Interviewer: The target is a GIY-YIG domain-containing protein from Fibrobacter: MNNNYYVYILTNKYKTVFYTGVTNDLYRRTLEHKMKVNDGFSEKYNADCLVYYELFFNITDAIKREERLKRWKRKWKMELIEKFNPQWKDLFEEIGDACSVAGMTV

The starting binder is a nanobody: QVQLQESGGGLVQPGGSLRLSCAASGTFRFKGLLGWYRQAPGKERELVASINRVGIPKYAESVEGRFTISRDNVKNTLYLQMNSLKPEDTAMYYCRDLIRNSWGQGTQVTVSS

Modelled complex:
Amino acid sequence: MNNNYYVYILTNKYKTVFYTGVTNDLYRRTLEHKMKVNDGFSEKYNADCLVYYELFFNITDAIKREERLKRWKRKWKMELIEKFNPQWKDLFEEIGDACSVAGMTV
Amino acid sequence: QVQLQESGGGLVQPGGSLRLSCAASGTFRFKGLLGWYRQAPGKERELVASINRVGIPKYAESVEGRFTISRDNVKNTLYLQMNSLKPEDTAMYYCRDLIRNSWGQGTQVTVSS
């Protein structure tokens, strides 16, 4: 019962694409999105900037939130993000410098 | 080296209160999502409270209504106010930046009649 769940939003440089997802490992999932963009040269997957995340203690609440956010209009997502991250920083930069897990630190 | 230092633990009777504090040494700045974990003997660490970068808290069901998490970004300090303490709250309490891998040394809370 110690899993944390995150609903997150990625966007591209121009804020024209929004991707909403759920994960129990925010760092790894965000890195996977960034690697797919760099690896594939695909315009379909240009959304690799982490601009929002929200913690949940159980998966059911996280999935419900994700489904709601996916149906939101772009304007509403932008307003949510602006309250949470007014500078529209790539929040991966805040989490990347302390990403060690026990099996990877040694 | 970044070290997190918890304080405020102790021995308290059921129904009592304690206020935990967490400070970071040096130039470490709390960012993003912060939280308090606890670990009772023989059990896994569990997250009991979190507070996001804009100050919105979330609580585990077992402590909601009794615990209050807060942060002071100027002092770079995280707090946990624990009221109506129960024997099952007995544990080592740790503060953490939940996304970055930074753990404190812990502070013991013991609730016994």
């Amino acid at each position: 019962m110690n899993n944390n769940y995150y609903v997150y939003i990625l966007t591209n440089k121009y804020k024209t694409v929004f991707y909403t997802g759920v994960t129990n490992d925010l760092y790894r999932r965000t890195l996977e999105h960034k690697m797919k963009v760099n690896d594939g040269f695909s315009e379909k997957y240009n959304a690799d900037c982490l601009v929002y995340y929200e913690l949940f203690f159980n998966i059911t609440d996280a999935i419900k939130r994700e489904e709601r956010l996916k149906r939101w209009k772009r304007k509403w997502k932008m307003e949510l993000i602006e309250k949470f991250n007014p500078q529209w920083k790539d929040l991966f930069e805040e989490i990347g410098d302390a990403c060690s897990v026990a099996g990877m630190t040694v | 080296q970044v070290q997190l230092q918890e304080s405020g633990g102790g021995l308290v009777q059921p129904g009592g209160s304690l206020r935990l504090s967490c400070a970071a040494s040096g130039t470490f700045r709390f960012k993003g999502l912060l939280g308090w974990y606890r670990q009772a003997p023989g059990k896994e660490r569990e997250l009991v409270a979190s507070i996001n970068r804009v100050g919105i808290p979330k609580y585990a069901e077992s402590v909601e209504g009794r615990f209050t998490i807060s942060r002071d970004n100027v002092k770079n300090t995280l707090y946990l106010q624990m009221n109506s303490l129960k024997p099952e709250d007995t544990a080592m309490y740790y503060c953490r930046d939940l996304i970055r891998n930074s753990w404190g040394q812990g502070t013991q809370v013991t609730v016994s009649s």

Numbering runs sequentially along each chain, without an antibody scheme. Where do they meet?

Designer: The binder covers target strand residues Y6 and Y53 to L55, neighbouring F57, helical F84 and E94, and a loop beginning at I95. All structures and outcomes here are computed predictions, with no laboratory measurement. Each candidate is compared with the baseline, the best design so far. Edited residues are the binder's, and the partners they touch are the target's.

Interviewer: Take L33I with S50W. L33, in CDR1, rests against Y6, Y53 and L55, while S50, in CDR2, grazes L55. What happens to the predicted favourability of binding?

Designer: It falls sharply, and no reliable pose emerges. Isoleucine branches nearer the backbone and tryptophan is much larger than serine, so either might fit poorly near target L55.

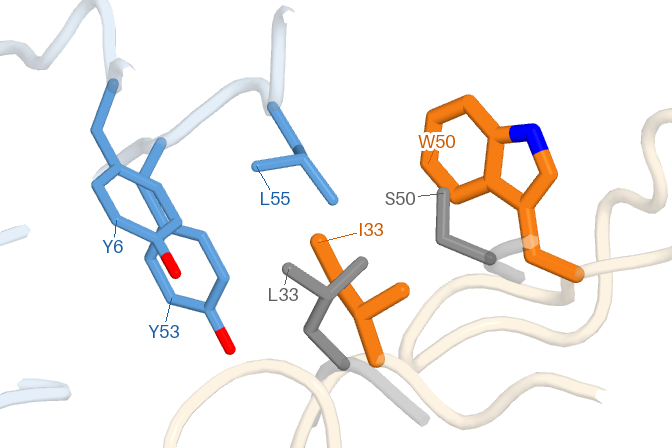
L33I and S50W near target Y6, Y53 and L55, with old side chains gray, new ones orange and target residues blue. Only one of the repeated predictions is pictured each time, with dashes for its possible hydrogen bonds; the text follows the consensus of the predictions, so the two can differ.

Interviewer: R53, in CDR2, lies against F84, hydrogen-bonds to its backbone and forms a salt bridge with E94. Y59 only brushes F57. Does R53K with Y59R improve predicted binding?

Designer: No, it worsens it. K53 keeps the F84 packing but neither polar link, and R59 remains peripheral. Lysine probably cannot bridge two partners as arginine's broad guanidinium group does.

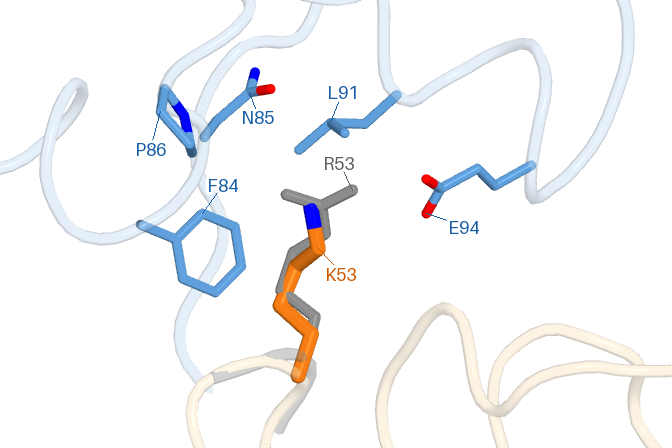
R53K near target F84, L91 and E94.

Interviewer: L33A and R53G change the leucine on the strands and the arginine between F84 and E94. Is this candidate predicted to bind worse than the baseline?

Designer: Yes, far worse, with no dependable placement. Both edits strip away contacting atoms, plausibly weakening two patches at once.

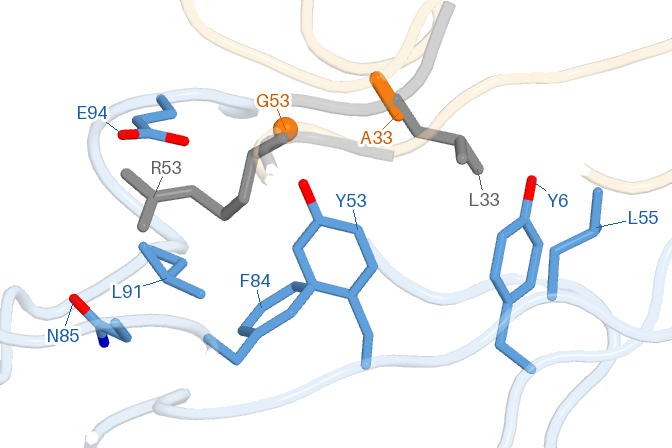
L33A and R53G overlaid on the earlier pose, near target Y6, Y53, L55, F84 and E94.

Interviewer: Say we make G32R and I99G. G32 skims Y53 and E94, while I99, in CDR3, sits against Y53 and I95. Gain, loss or no real change?

Designer: A predicted loss. R32 gains packing and a salt bridge with E94, but G99 hardly reaches the target. The added charge pair may not repay the lost hydrophobic contact.

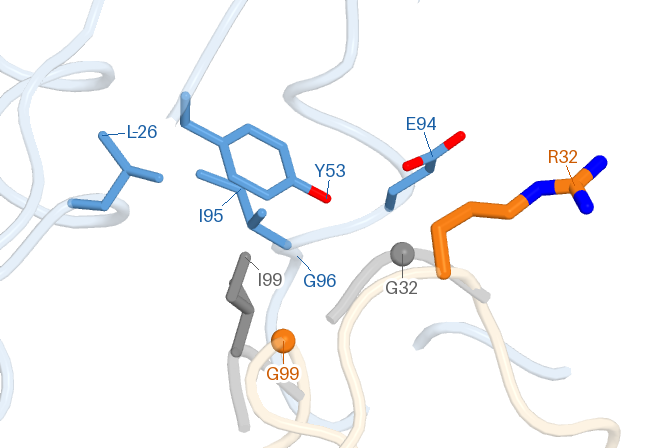
G32R and I99G near target Y53, E94 and I95.

Interviewer: S50 grazes L55, and CDR2's K58 pairs with E54 and hydrogen-bonds to the L55 backbone. Do S50M and K58S favour or disfavour the modelled complex?

Designer: They strongly disfavour it, leaving the pose uncertain. Serine cannot replace lysine's reach or charge, and methionine may crowd position 50. Their effects cannot be separated.

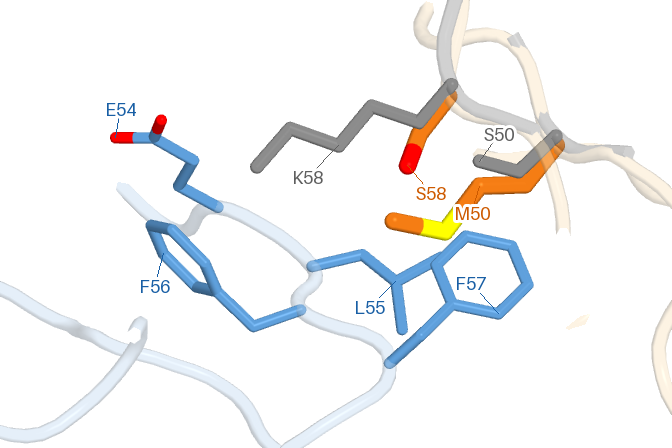
S50M and K58S overlaid on the earlier pose, near target E54, L55 and F57.

Interviewer: Y59 brushes F57, and I99 meets Y53 and I95. With Y59F and I99V, is the binder expected to keep, gain or lose binding?

Designer: It is likely to keep it, and the baseline stands. V99 retains both partners and F59 stays marginal, so the missing methyl and hydroxyl seem to matter little.

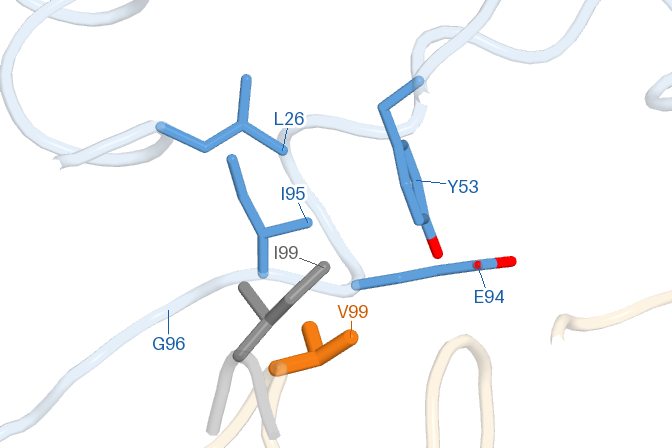
I99V near target Y53 and I95.

Interviewer: Now L33Y with L98R. L33 covers Y6, Y53 and L55, and CDR3's L98 lightly touches N4, Y6 and L55. How does predicted favourability respond?

Designer: It drops steeply, with no trustworthy pose. A larger ring and a new charge may both be hard to accommodate on this mostly hydrophobic patch.

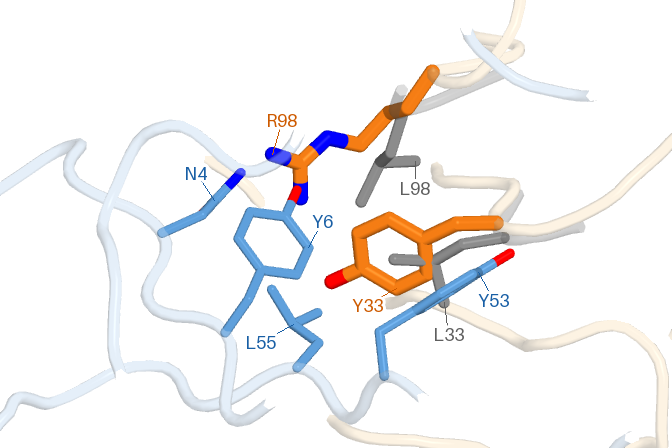
L33Y and L98R overlaid on the earlier pose, near target N4, Y6, Y53 and L55.

Interviewer: G32 is just within reach of Y53 and E94, as Y59 is of F57. Do G32Q and Y59N improve predicted binding?

Designer: No, they weaken it. Q32 settles against E94 and N59 stays peripheral, while binder I99 trades Y53 for Y6 and binder K58 shifts its packing from L55 to F57. A long side chain at 32 may disturb the surrounding fit.

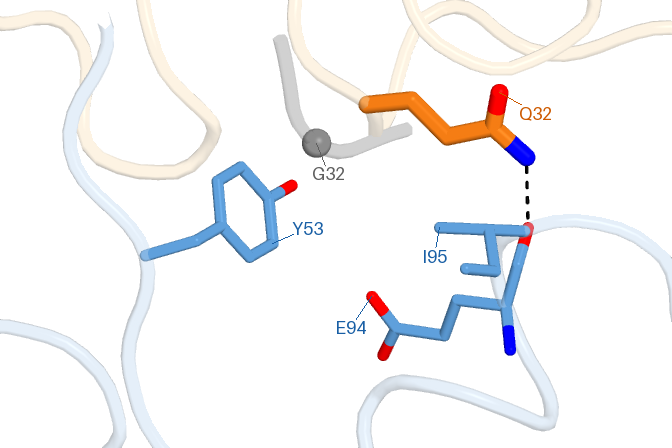
G32Q near target Y53, E94 and I95.

Interviewer: N52, in CDR2, leans on F84, and I99 on Y53 and I95. Is N52V with I99W predicted to be worse than the baseline?

Designer: Yes, much worse, and the binder has no convincing position. Tryptophan may be too bulky at 99, though valine could also upset CDR2.

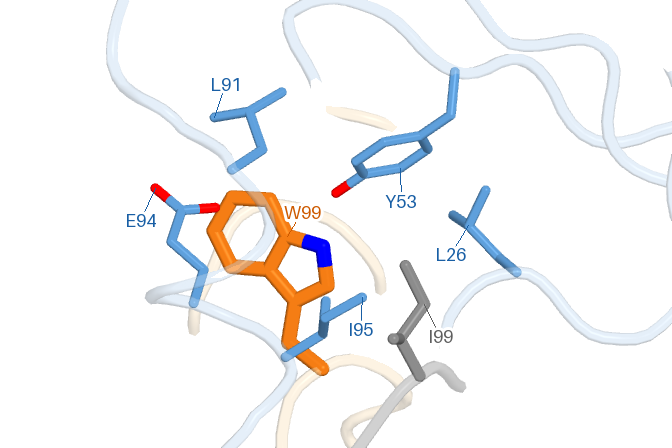
I99W overlaid on the earlier pose, near target L26, Y53 and I95.

Interviewer: Say we introduce I99T and N101S, both in CDR3. I99 contacts Y53 and I95, and N101 scarcely touches A98. Gain, loss or no real change?

Designer: A predicted gain, so both edits enter the baseline. T99 keeps those partners and adds a backbone-to-backbone hydrogen bond with G96, while S101 hydrogen-bonds to D97. Binder L98 also settles onto L55. Together the smaller residues may let CDR3 lie closer along the target loop.

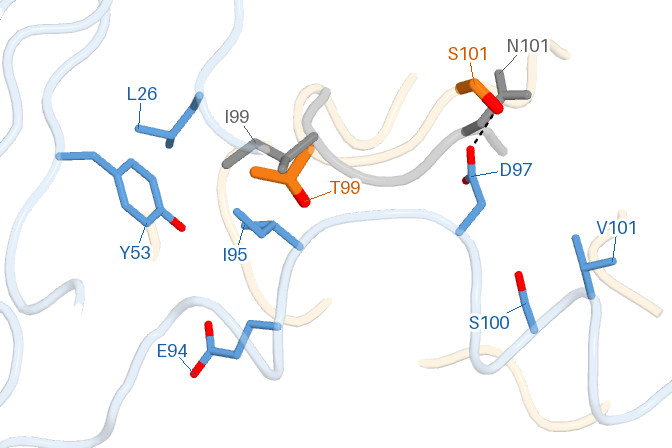
I99T and N101S near target Y53, I95 and D97.

Interviewer: G32 skims Y53 and E94, and R53 now touches L91 as well as F84 and E94. Do G32S and R53P favour or disfavour the predicted complex?

Designer: They heavily disfavour it, and no pose is reliable. Proline cannot supply arginine's polar links and constrains the loop, a likely cause, though serine may contribute.

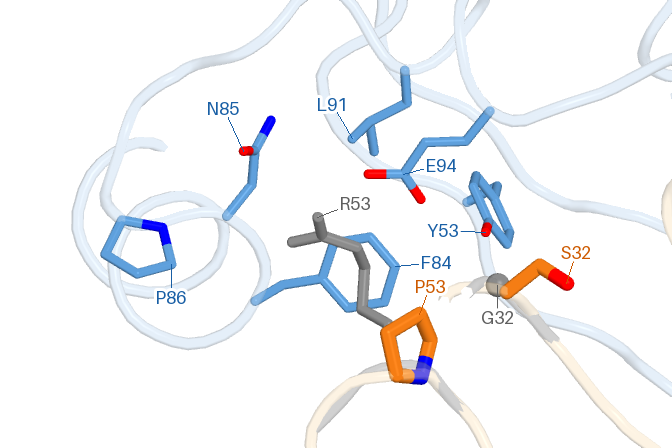
G32S and R53P overlaid on the earlier pose, near target Y53, F84, L91 and E94.

Interviewer: R53Y with Y59T alters that same arginine and the tyrosine at the edge of F57. Should we expect binding to be kept, gained or lost?

Designer: Lost, by a wide predicted margin, with the placement unresolved. Tyrosine could pack against target F84 in principle, but has no positive charge for E94, which may explain it.

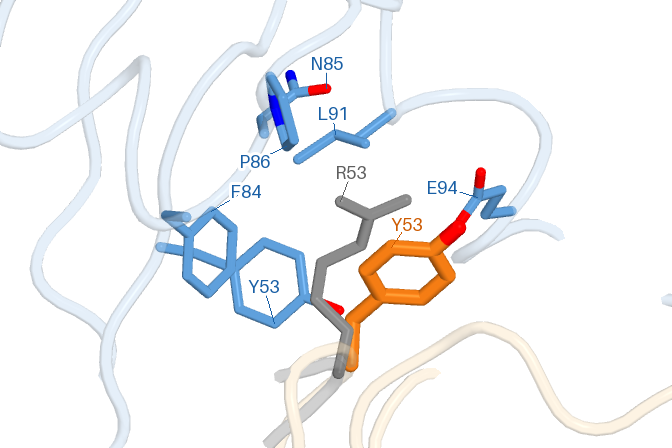
R53Y near target F84, L91 and E94.

Interviewer: Y59 brushes F57, and S101 hydrogen-bonds to D97. What do Y59E and S101L do to predicted favourability?

Designer: It is essentially unaffected, and the baseline stays. E59 remains marginal and L101 just grazes A98. The bonds to D97 disappear, as does binder T99's bond to G96, while binder L33 gains packing on Y53. Those hydrogen bonds therefore look dispensable or compensated here.

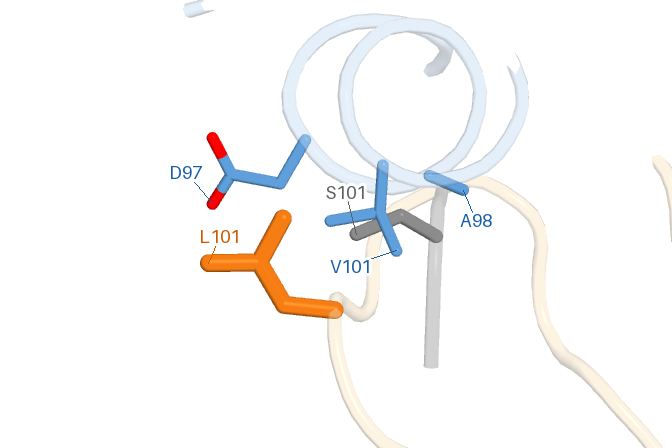
S101L near target D97 and A98.

Interviewer: L98 rests on L55, and T99 touches Y53 and I95 while bonding to the G96 backbone. Do L98V and T99L improve predicted binding?

Designer: Yes, and both are carried forward. L99 keeps threonine's contacts and extends to Y6 and L26, whereas V98 only grazes Y6. Binder L33 trades Y6 for Y53, and in the framework L47 gains N4 as Y37 loses its bond there. Leucine probably fills the hydrophobic pocket better, perhaps with the smaller valine making room.

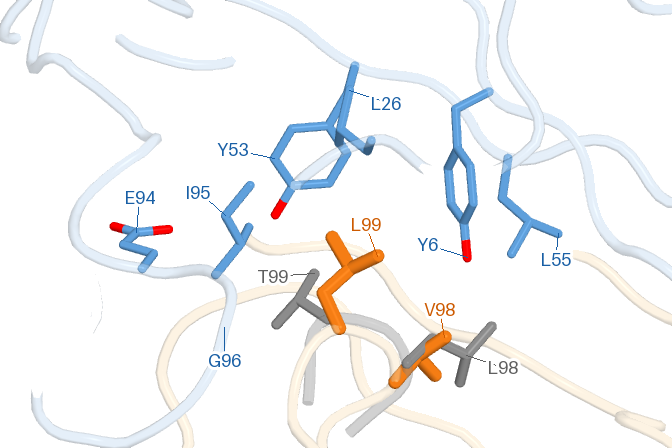
L98V and T99L near target Y6, L26, Y53, L55 and I95.

Interviewer: F30, in CDR1, has no lasting target contact, and S101 bonds to D97. Is F30L with S101N predicted to be worse than the baseline?

Designer: Yes, far worse. Neither new residue holds a contact, and binder K31, L47 and L99 lose E94, N4 and L26 respectively. Since the D97 bonds went earlier without net cost, their loss hardly explains this. F30 might support CDR1's shape, but that is speculation.

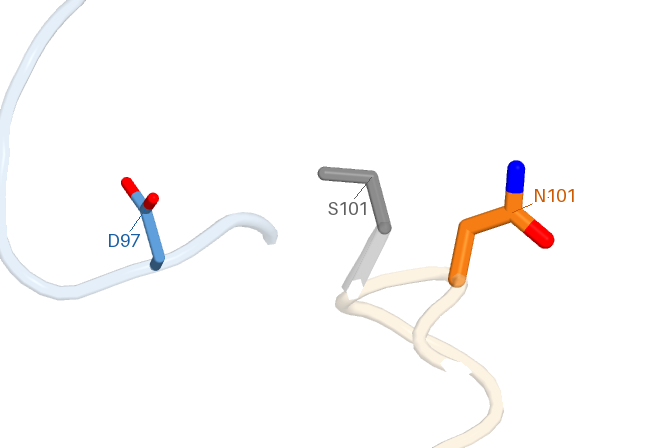
S101N near target D97.

Interviewer: Say we make K31R and L33R in CDR1, where K31 lies against E94 and L33 against Y53 and L55. Gain, loss or no real change?

Designer: A large predicted loss, without a credible pose. K31R preserves charge, so the likelier cause is L33R placing a charge against hydrophobic side chains.

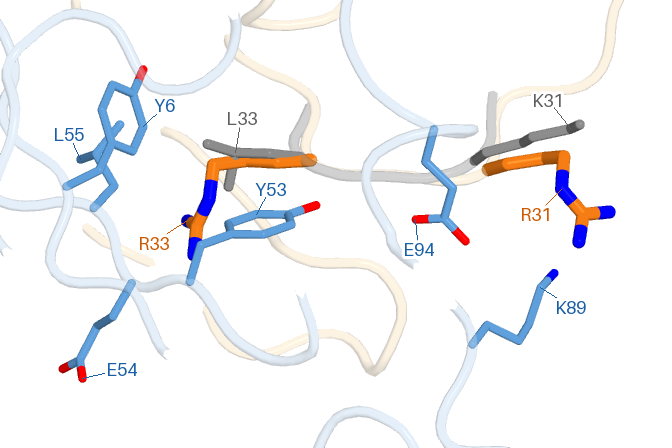
K31R and L33R overlaid on the earlier pose, near target Y53, L55 and E94.

Interviewer: R53 engages F84, L91 and E94, though it sits near positively charged K89. R100, in CDR3, rests on G96. Do R53G and R100S favour or disfavour the modelled complex?

Designer: They disfavour it greatly, and the pose becomes uncertain. Any relief of repulsion from K89 seems outweighed by removing the two arginines' contacts.

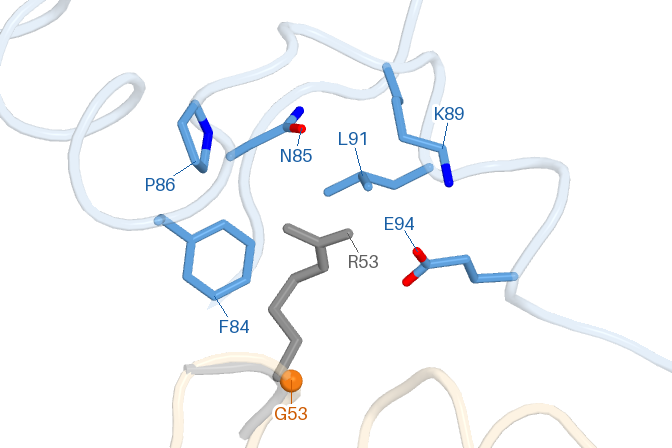
R53G near target F84, K89, L91 and E94.

Interviewer: L33 covers Y53 and L55, and R53 links F84 to E94. Is L33G with R53K expected to keep, gain or lose binding?

Designer: It is likely to lose a great deal, with no settled pose. An earlier R53K candidate still docked, which suggests that emptying position 33 adds damage, though the other edits differ too.

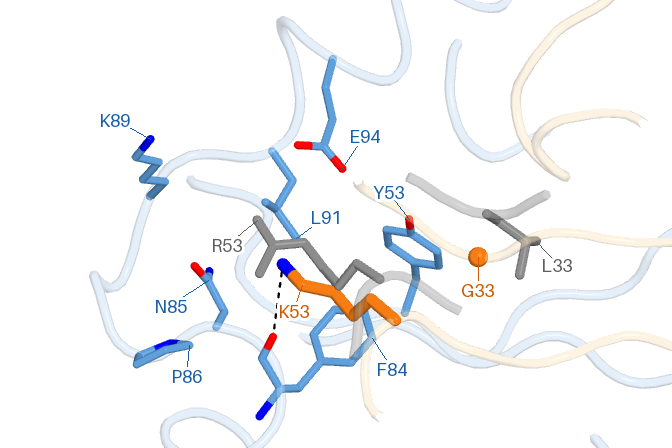
L33G and R53K near target Y53, F84 and E94.

Interviewer: K58 bonds to E54 and the L55 backbone. L99 nestles among Y6, L26, Y53 and I95 and bonds to G96. How do K58Y and L99P affect predicted favourability?

Designer: It goes down sharply, and no dependable complex appears. Tyrosine cannot form the salt bridge, while proline has less reach than leucine and no backbone NH, so either could be responsible.

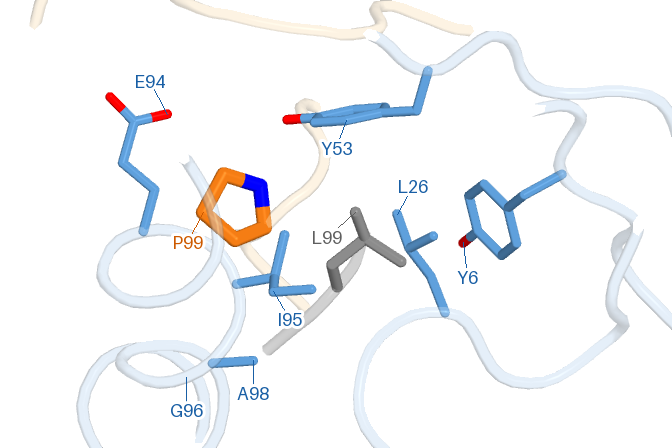
L99P near target Y6, L26, Y53, I95 and G96.

Interviewer: Which design comes out best overall?

Designer: The one carrying L98V, I99L and N101S, which has a confidently modelled interface and is predicted to bind far better than the start: QVQLQESGGGLVQPGGSLRLSCAASGTFRFKGLLGWYRQAPGKERELVASINRVGIPKYAESVEGRFTISRDNVKNTLYLQMNSLKPEDTAMYYCRDVLRSSWGQGTQVTVSS

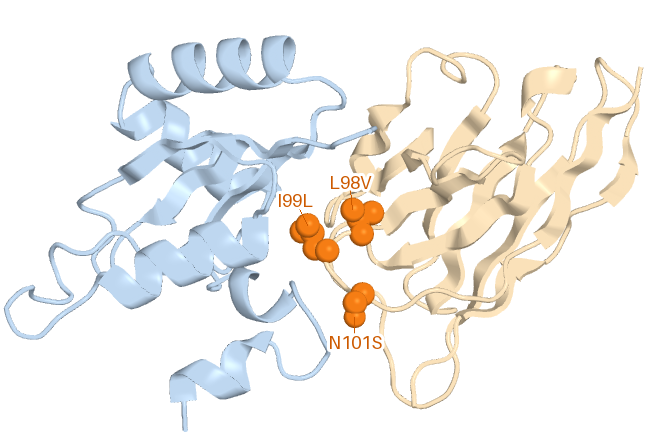
The whole final complex, with the target pale blue, the binder pale orange and side chains that differ from the start as orange spheres.

Interviewer: So what does this target want from a binder?

Designer: The predictions favour medium-sized hydrophobic side chains at the centre: leucine at 99 among target Y6, L26, Y53 and I95, and leucine at 33 over target Y53 and L55. Framework L47 and A60 cover target F57. Around that centre they favour specific positive residues: arginine at 53, reaching target E94 and the F84 backbone, and lysine at 58, reaching target E54 and the L55 backbone. Binder N52 and V54 add packing on F84.

In CDR3, the favoured design has valine at 98, a backbone bond from 99 to target G96 and serine at 101 beside target D97, although 101 can also be leucine and peripheral 59 accepts phenylalanine or glutamate.

The predictions argue against replacing binder L33, R53 or K58, putting glycine, proline or tryptophan at 99, or enlarging G32 or S50. Because the edits all come in pairs, these preferences are inferences, best supported at 33 and 53, where varied substitutions repeatedly accompany weaker predicted binding.